A tyrosine stands on a helix of the target, its ring next to a proline from a neighbouring loop. The target is a putative PX domain-containing protein from Hamiltosporidium, possibly a single domain of it, and the binder is a nanobody of 116 residues.

Target sequence: MTNSDIFEISIQKHIYLPEKNCTVYEIVCITNSDHFEKCHSRVLRRYSEFRALHYKMKKDIPALPQFPSKCLNRLNYNVVQERHYMLNAYIKYLGELFFEKKNFNEKWAKCFVEFITNSEYKIK

Starting nanobody: EVKLVESGGGLVQPGGSLRLSCAASGSIFNFLTMGWYRQTPGKQRDLVADIDFNGITKYGDSVKGRFTISRDNTKNTVYLQMNSLKPEDTAVYYCYGRLTRREQYWGQGTQVTVSS

Predicted structure:
Amino acid sequence: MTNSDIFEISIQKHIYLPEKNCTVYEIVCITNSDHFEKCHSRVLRRYSEFRALHYKMKKDIPALPQFPSKCLNRLNYNVVQERHYMLNAYIKYLGELFFEKKNFNEKWAKCFVEFITNSEYKIK
Amino acid sequence: EVKLVESGGGLVQPGGSLRLSCAASGSIFNFLTMGWYRQTPGKQRDLVADIDFNGITKYGDSVKGRFTISRDNTKNTVYLQMNSLKPEDTAVYYCYGRLTRREQYWGQGTQVTVSS
Repeated sequence: MTNSDIFEISIQKHIYLPEKNCTVYEIVCITNSDHFEKCHSRVLRRYSEFRALHYKMKKDIPALPQFPSKCLNRLNYNVVQERHYMLNAYIKYLGELFFEKKNFNEKWAKCFVEFITNSEYKIK
Repeated sequence: EVKLVESGGGLVQPGGSLRLSCAASGSIFNFLTMGWYRQTPGKQRDLVADIDFNGITKYGDSVKGRFTISRDNTKNTVYLQMNSLKPEDTAVYYCYGRLTRREQYWGQGTQVTVSS
């Protein structure tokens, strides 16, 4: 059943932060769903934050795709491009699960919402 | 970007078997629901079977019990084993991958013809 909810999420770009010597990935979410406080959200997340999210999610979601290992060459252009592509797919997949499972009060669902909408949210 | 390449189609007699393969390129195979649709001329594409990355399968009513879908995540490949083939199974079979309801990838199609 198609409802009238709009939910669009993607990683729009990646940005090198010299002061932290890392790459962050810009998550943009556009939605009219009542489960979200804002219709438009933009947060920056580094790869290690996505990895932390993944391991927290594993406890509540029966199966998740394998998450790639850490990489010493994390600033390498090809690694950053590959991560952009994979993280975009990962966050879109979680969005699909969020609405398909409809268990919006579960810890993983609340964690997902905070991760993609609240720049102050930290995973341990 | 995902590219899907089917193989294994052909001509087979009623009661025969064929195995279709679909190789996926790209790094996101493990996020996809993979599957097969088929289309006869002048008709809409009908679901044949799909399988999510957890291995949960779904089959069209007309193929249940005769067709088996499987996936090999190490080879980025999905398979359709088609047994007890009937003339009404004649169609172009399209490999299909879905990330979200709006992000779908399709192969070029492979012809399966079941005829005496």

Numbering runs sequentially along each chain and follows no antibody scheme. The tyrosine is the target's Y93 and the proline its P65. At the outset, the binder's CDR2 lies against both, CDR1 reaches the target's Y85, A89 and Y90, and CDR3 forms salt bridges with its E8 and K92.

The structures are computed, as is every verdict on binding; nothing here is measured. Each design makes one swap in the template, the best binder so far.

## Design 1: R101K

Relative to the starting template, R101K is predicted to leave binding about the same. This CDR3 arginine only grazes the target's M1 and E96, so it probably contributes little. Lysine preserves the charge, though its placement is uncertain. The template keeps R101.

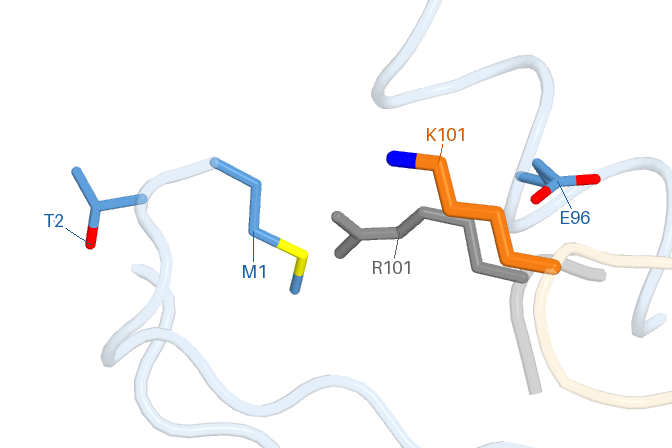
R101K near the target's M1, T2 and E96, with the old side chain gray, the new one orange and target residues blue. Here and below, any dashes link polar atoms that lie close in one sampled model; the text counts only contacts that most of the models share.

## Design 2: N54L

N54L shows a gain in predicted affinity. In CDR2, the asparagine merely brushes the target's A63, whereas leucine packs against it, plausibly because a hydrocarbon side chain better suits alanine's methyl group. The binder's F31 also gains contact with the target's M86, while its D52 comes near the like-charged target E100. L54 enters the template.

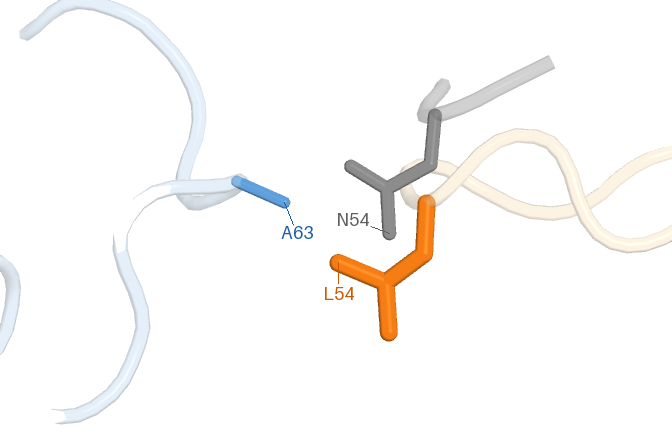
N54L beside the target's A63.

## Design 3: F31T

F31T is expected to weaken binding. The CDR1 phenylalanine nestles among the target's P65, M86, A89, Y90 and Y93, a largely nonpolar patch. Threonine cannot be placed reliably, but a small polar side chain would presumably cover much less of that surface. F31 stays.

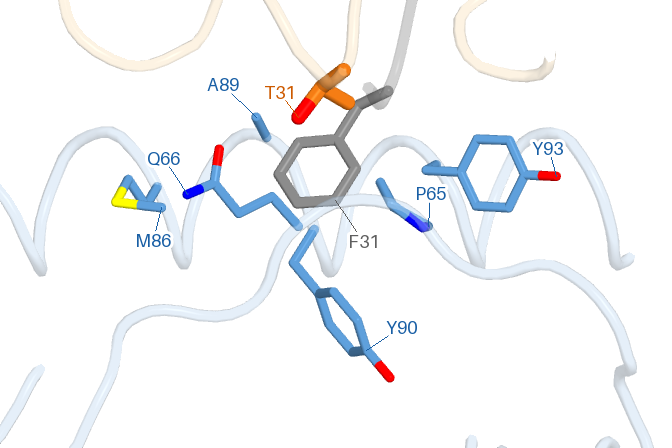
F31T with the target's P65, M86, A89, Y90 and Y93.

## Design 4: L99F

In the model, L99F seems to strongly disfavor the complex. The CDR3 leucine rests on the target's A89 and K92, whose long side chain offers a hydrocarbon surface. A rigid ring may fit poorly against this helix, although no dependable geometry emerges to confirm it. L99 stays.

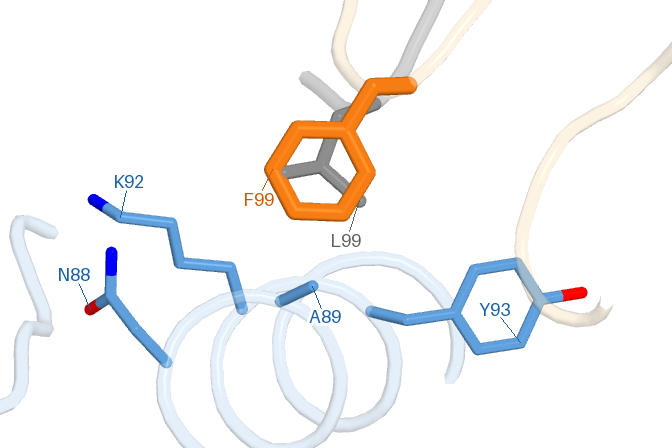
L99F with the target's A89, K92 and Y93.

## Design 5: F53P

With F53P, predicted binding improves greatly. In the template, this CDR2 phenylalanine leans on the target's Y93; proline touches both Y93 and P65. The binder's N30 also gains a hydrogen bond to the backbone of the target's Q66. Proline's compact ring packs well against aromatics and restricts the backbone, which may let the loops settle more snugly. P53 joins L54 in the template.

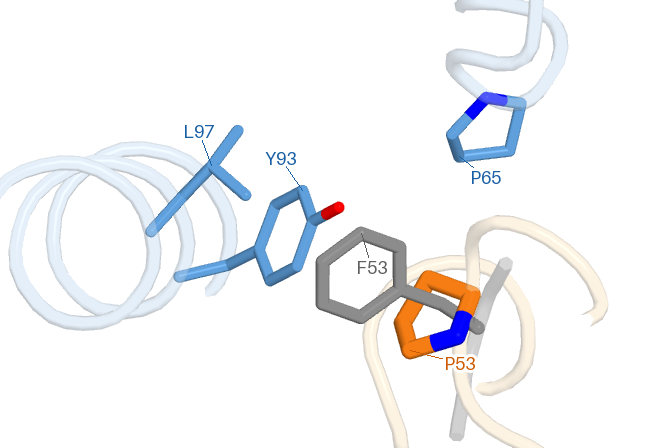
F53P with the target's P65, Y93 and L97.

## Design 6: I28Q

I28Q brings a large loss in computed affinity. Glutamine in CDR1 meets the same target residues as isoleucine, Y85 and A89, but probably suits them less because its amide prefers hydrogen-bond partners. The binder's S27 and L54 pick up contacts, while its N30 slips off the target's P65. I28 stays.

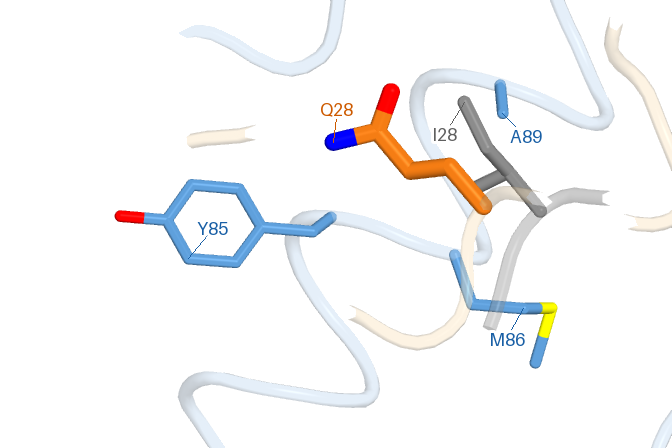
I28Q with the target's Y85, M86 and A89.

## Design 7: L54F

L54F is expected to weaken binding sharply. In the current template, leucine lies against the target's A63 and L64. Phenylalanine keeps A63 and reaches I61 and L97 but leaves L64, and the binder's N30 loses the target's P65. The ring may shift the binder enough to cancel the value of its new contacts. L54 stays.

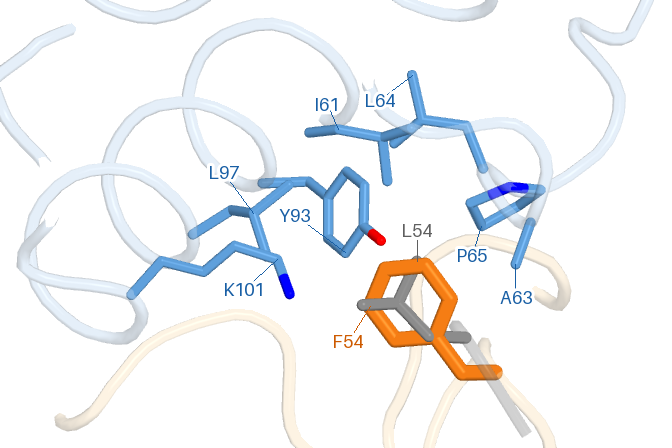
L54F with the target's I61, A63, L64 and L97.

## Design 8: L54P

Modelling suggests that L54P disfavors the complex. Proline retains the target's A63 but apparently cannot reach L64. CDR1 loosens too: N30 loses the target's P65 and Q66, and F31 loses the target's A89. What suits position 53 does not carry over to its neighbour, and the template is unchanged.

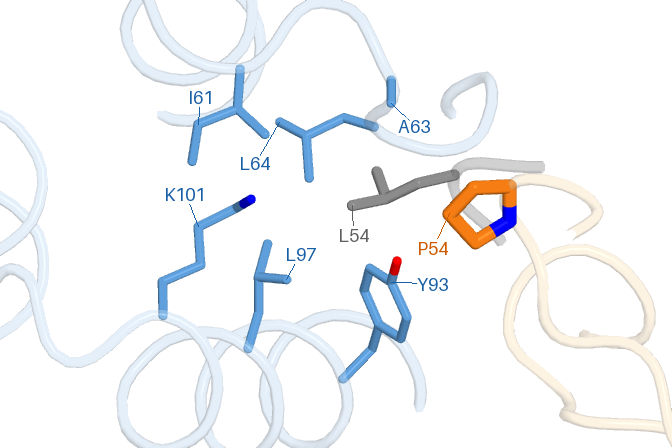
L54P with the target's A63 and L64.

## Design 9: L54N

On restoring asparagine with L54N, predicted binding deteriorates greatly. Of leucine's target partners, A63 remains and L64 is lost, and the binder's N30 parts from the target's P65 and Q66. Leucine is thus favored over asparagine with either phenylalanine or proline at position 53, and it stays.

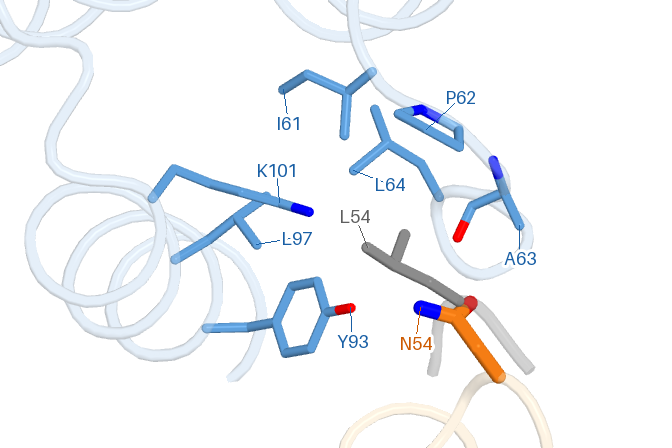
L54N with the target's A63 and L64.

## Design 10: L54Y

L54Y gives a steep drop in predicted affinity. Tyrosine touches the target's A63 and hydrogen-bonds to Y93, but gives up L64. The binder's N30 and P53 both leave the target's P65, and the bond from N30 to the target's Q66 disappears. The new hydrogen bond seems a poor exchange for that packing, and the template keeps leucine.

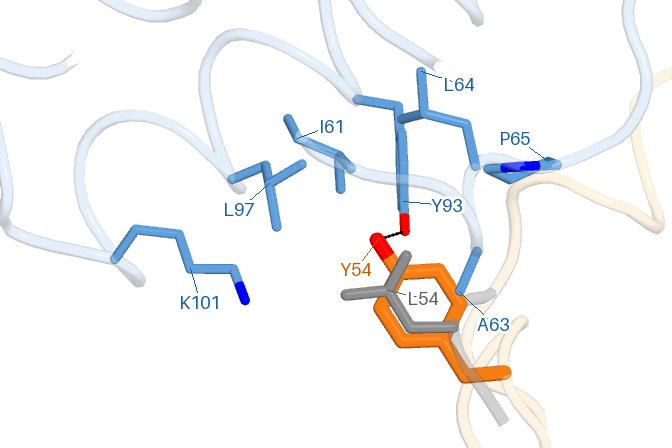
L54Y with the target's A63, L64, P65 and Y93.

## Design 11: L99W

The expectation for L99W is much weaker binding. Leucine now contacts the target's Y93 as well as A89 and K92. Tryptophan, like phenylalanine before it, has no well-defined position, so a poor fit for large rings remains an inference. L99 is retained.

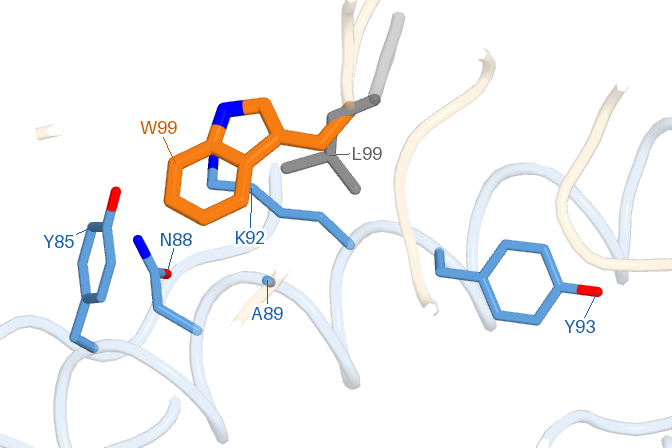
L99W with the target's A89, K92 and Y93.

## Design 12: F31I

F31I is predicted to strongly disfavor the complex. Isoleucine holds the target's P65, A89 and Y93 but loses M86 and Y90, and the binder's N30 comes off the target's P65. Nonpolar character alone appears insufficient; this patch seems to need the breadth of an aromatic ring. F31 stays.

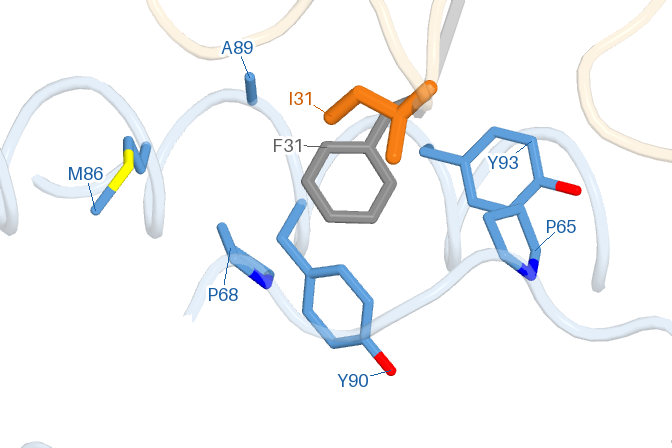
F31I with the target's P65, M86, A89, Y90 and Y93.

## Design 13: L99M

With L99M, computed binding falls off markedly. Methionine keeps the target's A89 and K92 but loses Y93, while the binder's F31 gains the target's F67. These modest shifts do not fully explain so large a loss. Leucine's branched shape may fit better than either a flexible chain or a ring, and it stays.

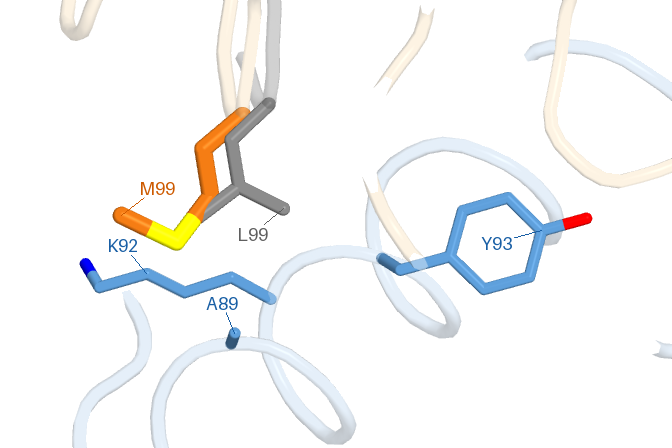
L99M with the target's A89, K92 and Y93.

## Design 14: L54W

L54W carries a large loss in predicted affinity. Tryptophan spreads over the target's I61, A63, Y93, L97 and K101, hydrogen-bonding to Y93 and the A63 backbone. Yet it loses L64, the binder's N30 and P53 leave the target's P65, and N30 releases the target's Q66. A side chain can evidently gain contacts at its neighbours' expense. L54 stays.

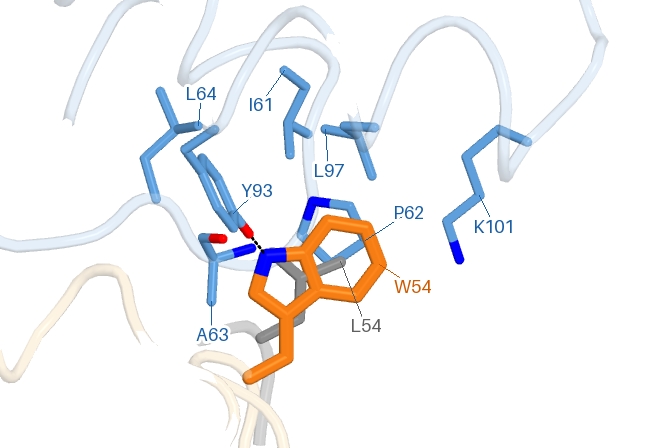
L54W with the target's I61, A63, L64, Y93, L97 and K101.

## Design 15: F31W

F31W is expected to strengthen binding. Tryptophan keeps the target's P65, A89, Y90 and Y93, gives up M86, and extends to H54 and F67. The larger ring probably fills this aromatic-rich patch more completely, consistent with the losses for smaller threonine and isoleucine. W31 joins P53 and L54 in the template.

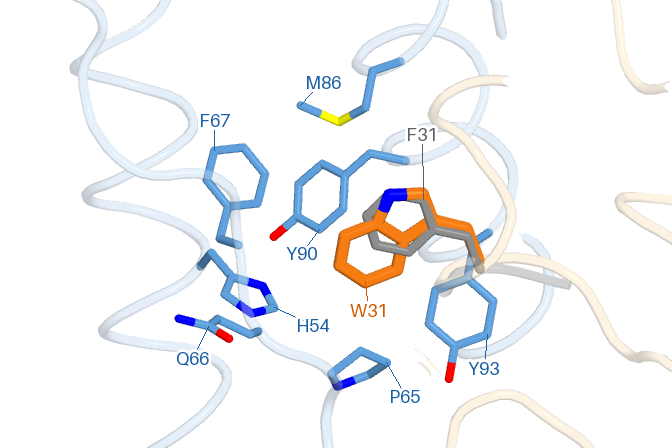
F31W with the target's H54, P65, F67, Y90 and Y93.

## Design 16: T100I

In the calculation, T100I seems to leave complex formation essentially unaffected. The CDR3 threonine touches the target's K92 and E96, isoleucine only E96. The binder's E103 also loses its salt bridge and packing with the target's K92, and L99 leaves the target's Y93. The contacts do not explain why these losses cost so little. T100 stays.

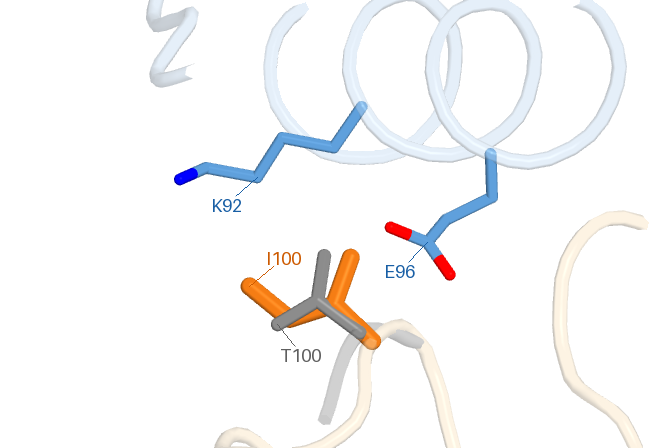
T100I with the target's K92 and E96.

## Design 17: S27T

With S27T, predicted binding holds about steady. The CDR1 serine hydrogen-bonds to the target's E82, whereas threonine only skims E82, Y85 and M86. The bond may be worth little because water can satisfy the same groups. S27 stays.

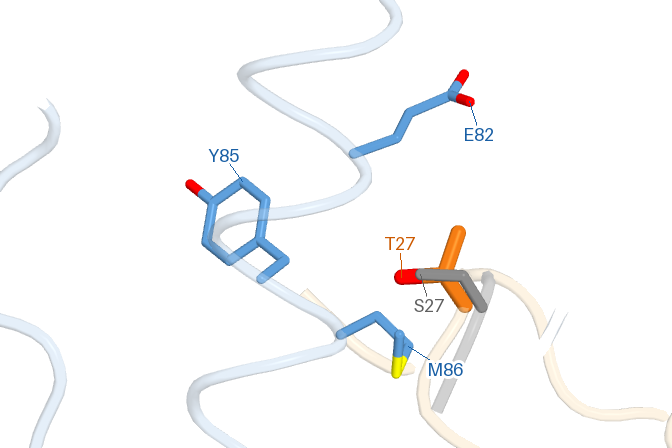
S27T with the target's E82, Y85 and M86.

## Design 18: P53M

P53M shows a large loss in modelled affinity. Methionine keeps the target's Y93 but loses P65, leaving the same contact that phenylalanine made before proline replaced it. This supports the idea that proline's compact shape or backbone restraint matters more than nonpolar bulk. P53 stays.

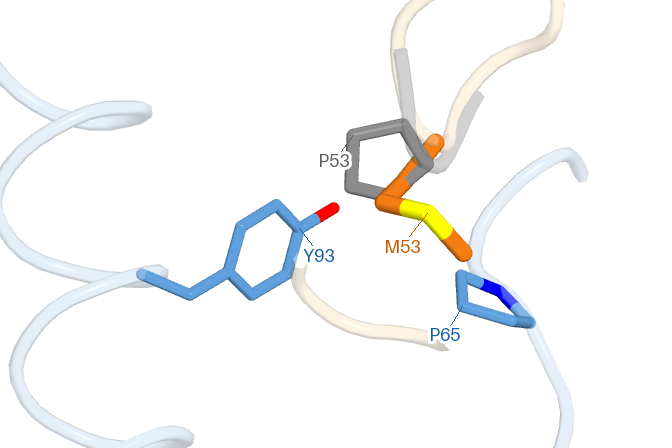
P53M with the target's P65 and Y93.

## Design 19: S27F

S27F is expected to leave binding much as it is. Phenylalanine packs against the target's E82 in place of serine's hydrogen bond, while the binder's E1 and I28 lose contact with the target's Y85. Tolerance of such different side chains suggests a permissive position at the rim. The template keeps S27.

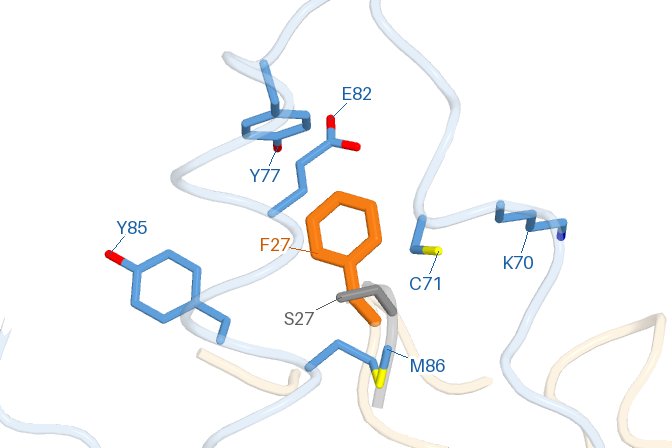
S27F with the target's E82, Y85 and M86.

## What the predictions favor

The best design overall carries F31W+F53P+N54L. It is predicted to bind far better than the starting nanobody, and its interface is modelled with confidence.

Final nanobody: EVKLVESGGGLVQPGGSLRLSCAASGSIFNWLTMGWYRQTPGKQRDLVADIDPLGITKYGDSVKGRFTISRDNTKNTVYLQMNSLKPEDTAVYYCYGRLTRREQYWGQGTQVTVSS

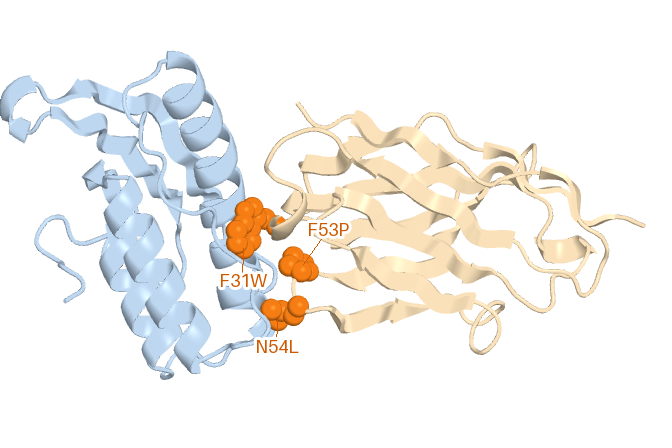
The final complex, with the target pale blue, the binder pale orange and the side chains that differ from the start as orange spheres.

The predictions favor a closely fitted nonpolar core around the target's P65, A89 and Y93. Binder position 31 does best with a broad aromatic, tryptophan above phenylalanine, reaching the target's H54 and F67. Position 53 prefers proline against the target's P65 and Y93. Position 54 prefers leucine on the target's I61, A63 and L64, and position 99 prefers leucine on its A89, K92 and Y93. At position 28, isoleucine suits the target's Y85 and A89.

Binder positions 27, 100 and 101 tolerate the swaps tried, with no predicted gain. The binder's R102 and E103 still form salt bridges with the target's E8 and K92, though neither is swapped directly.

The models argue against smaller side chains at binder position 31, glutamine at 28, phenylalanine or methionine at 53, and aromatics or methionine at 99. At 54 they disfavor aromatics, proline and asparagine, all of which lose the target's L64 and draw the binder's N30 away from the target's P65. In these predictions, added bulk pays only where it fits without unseating the contacts around it.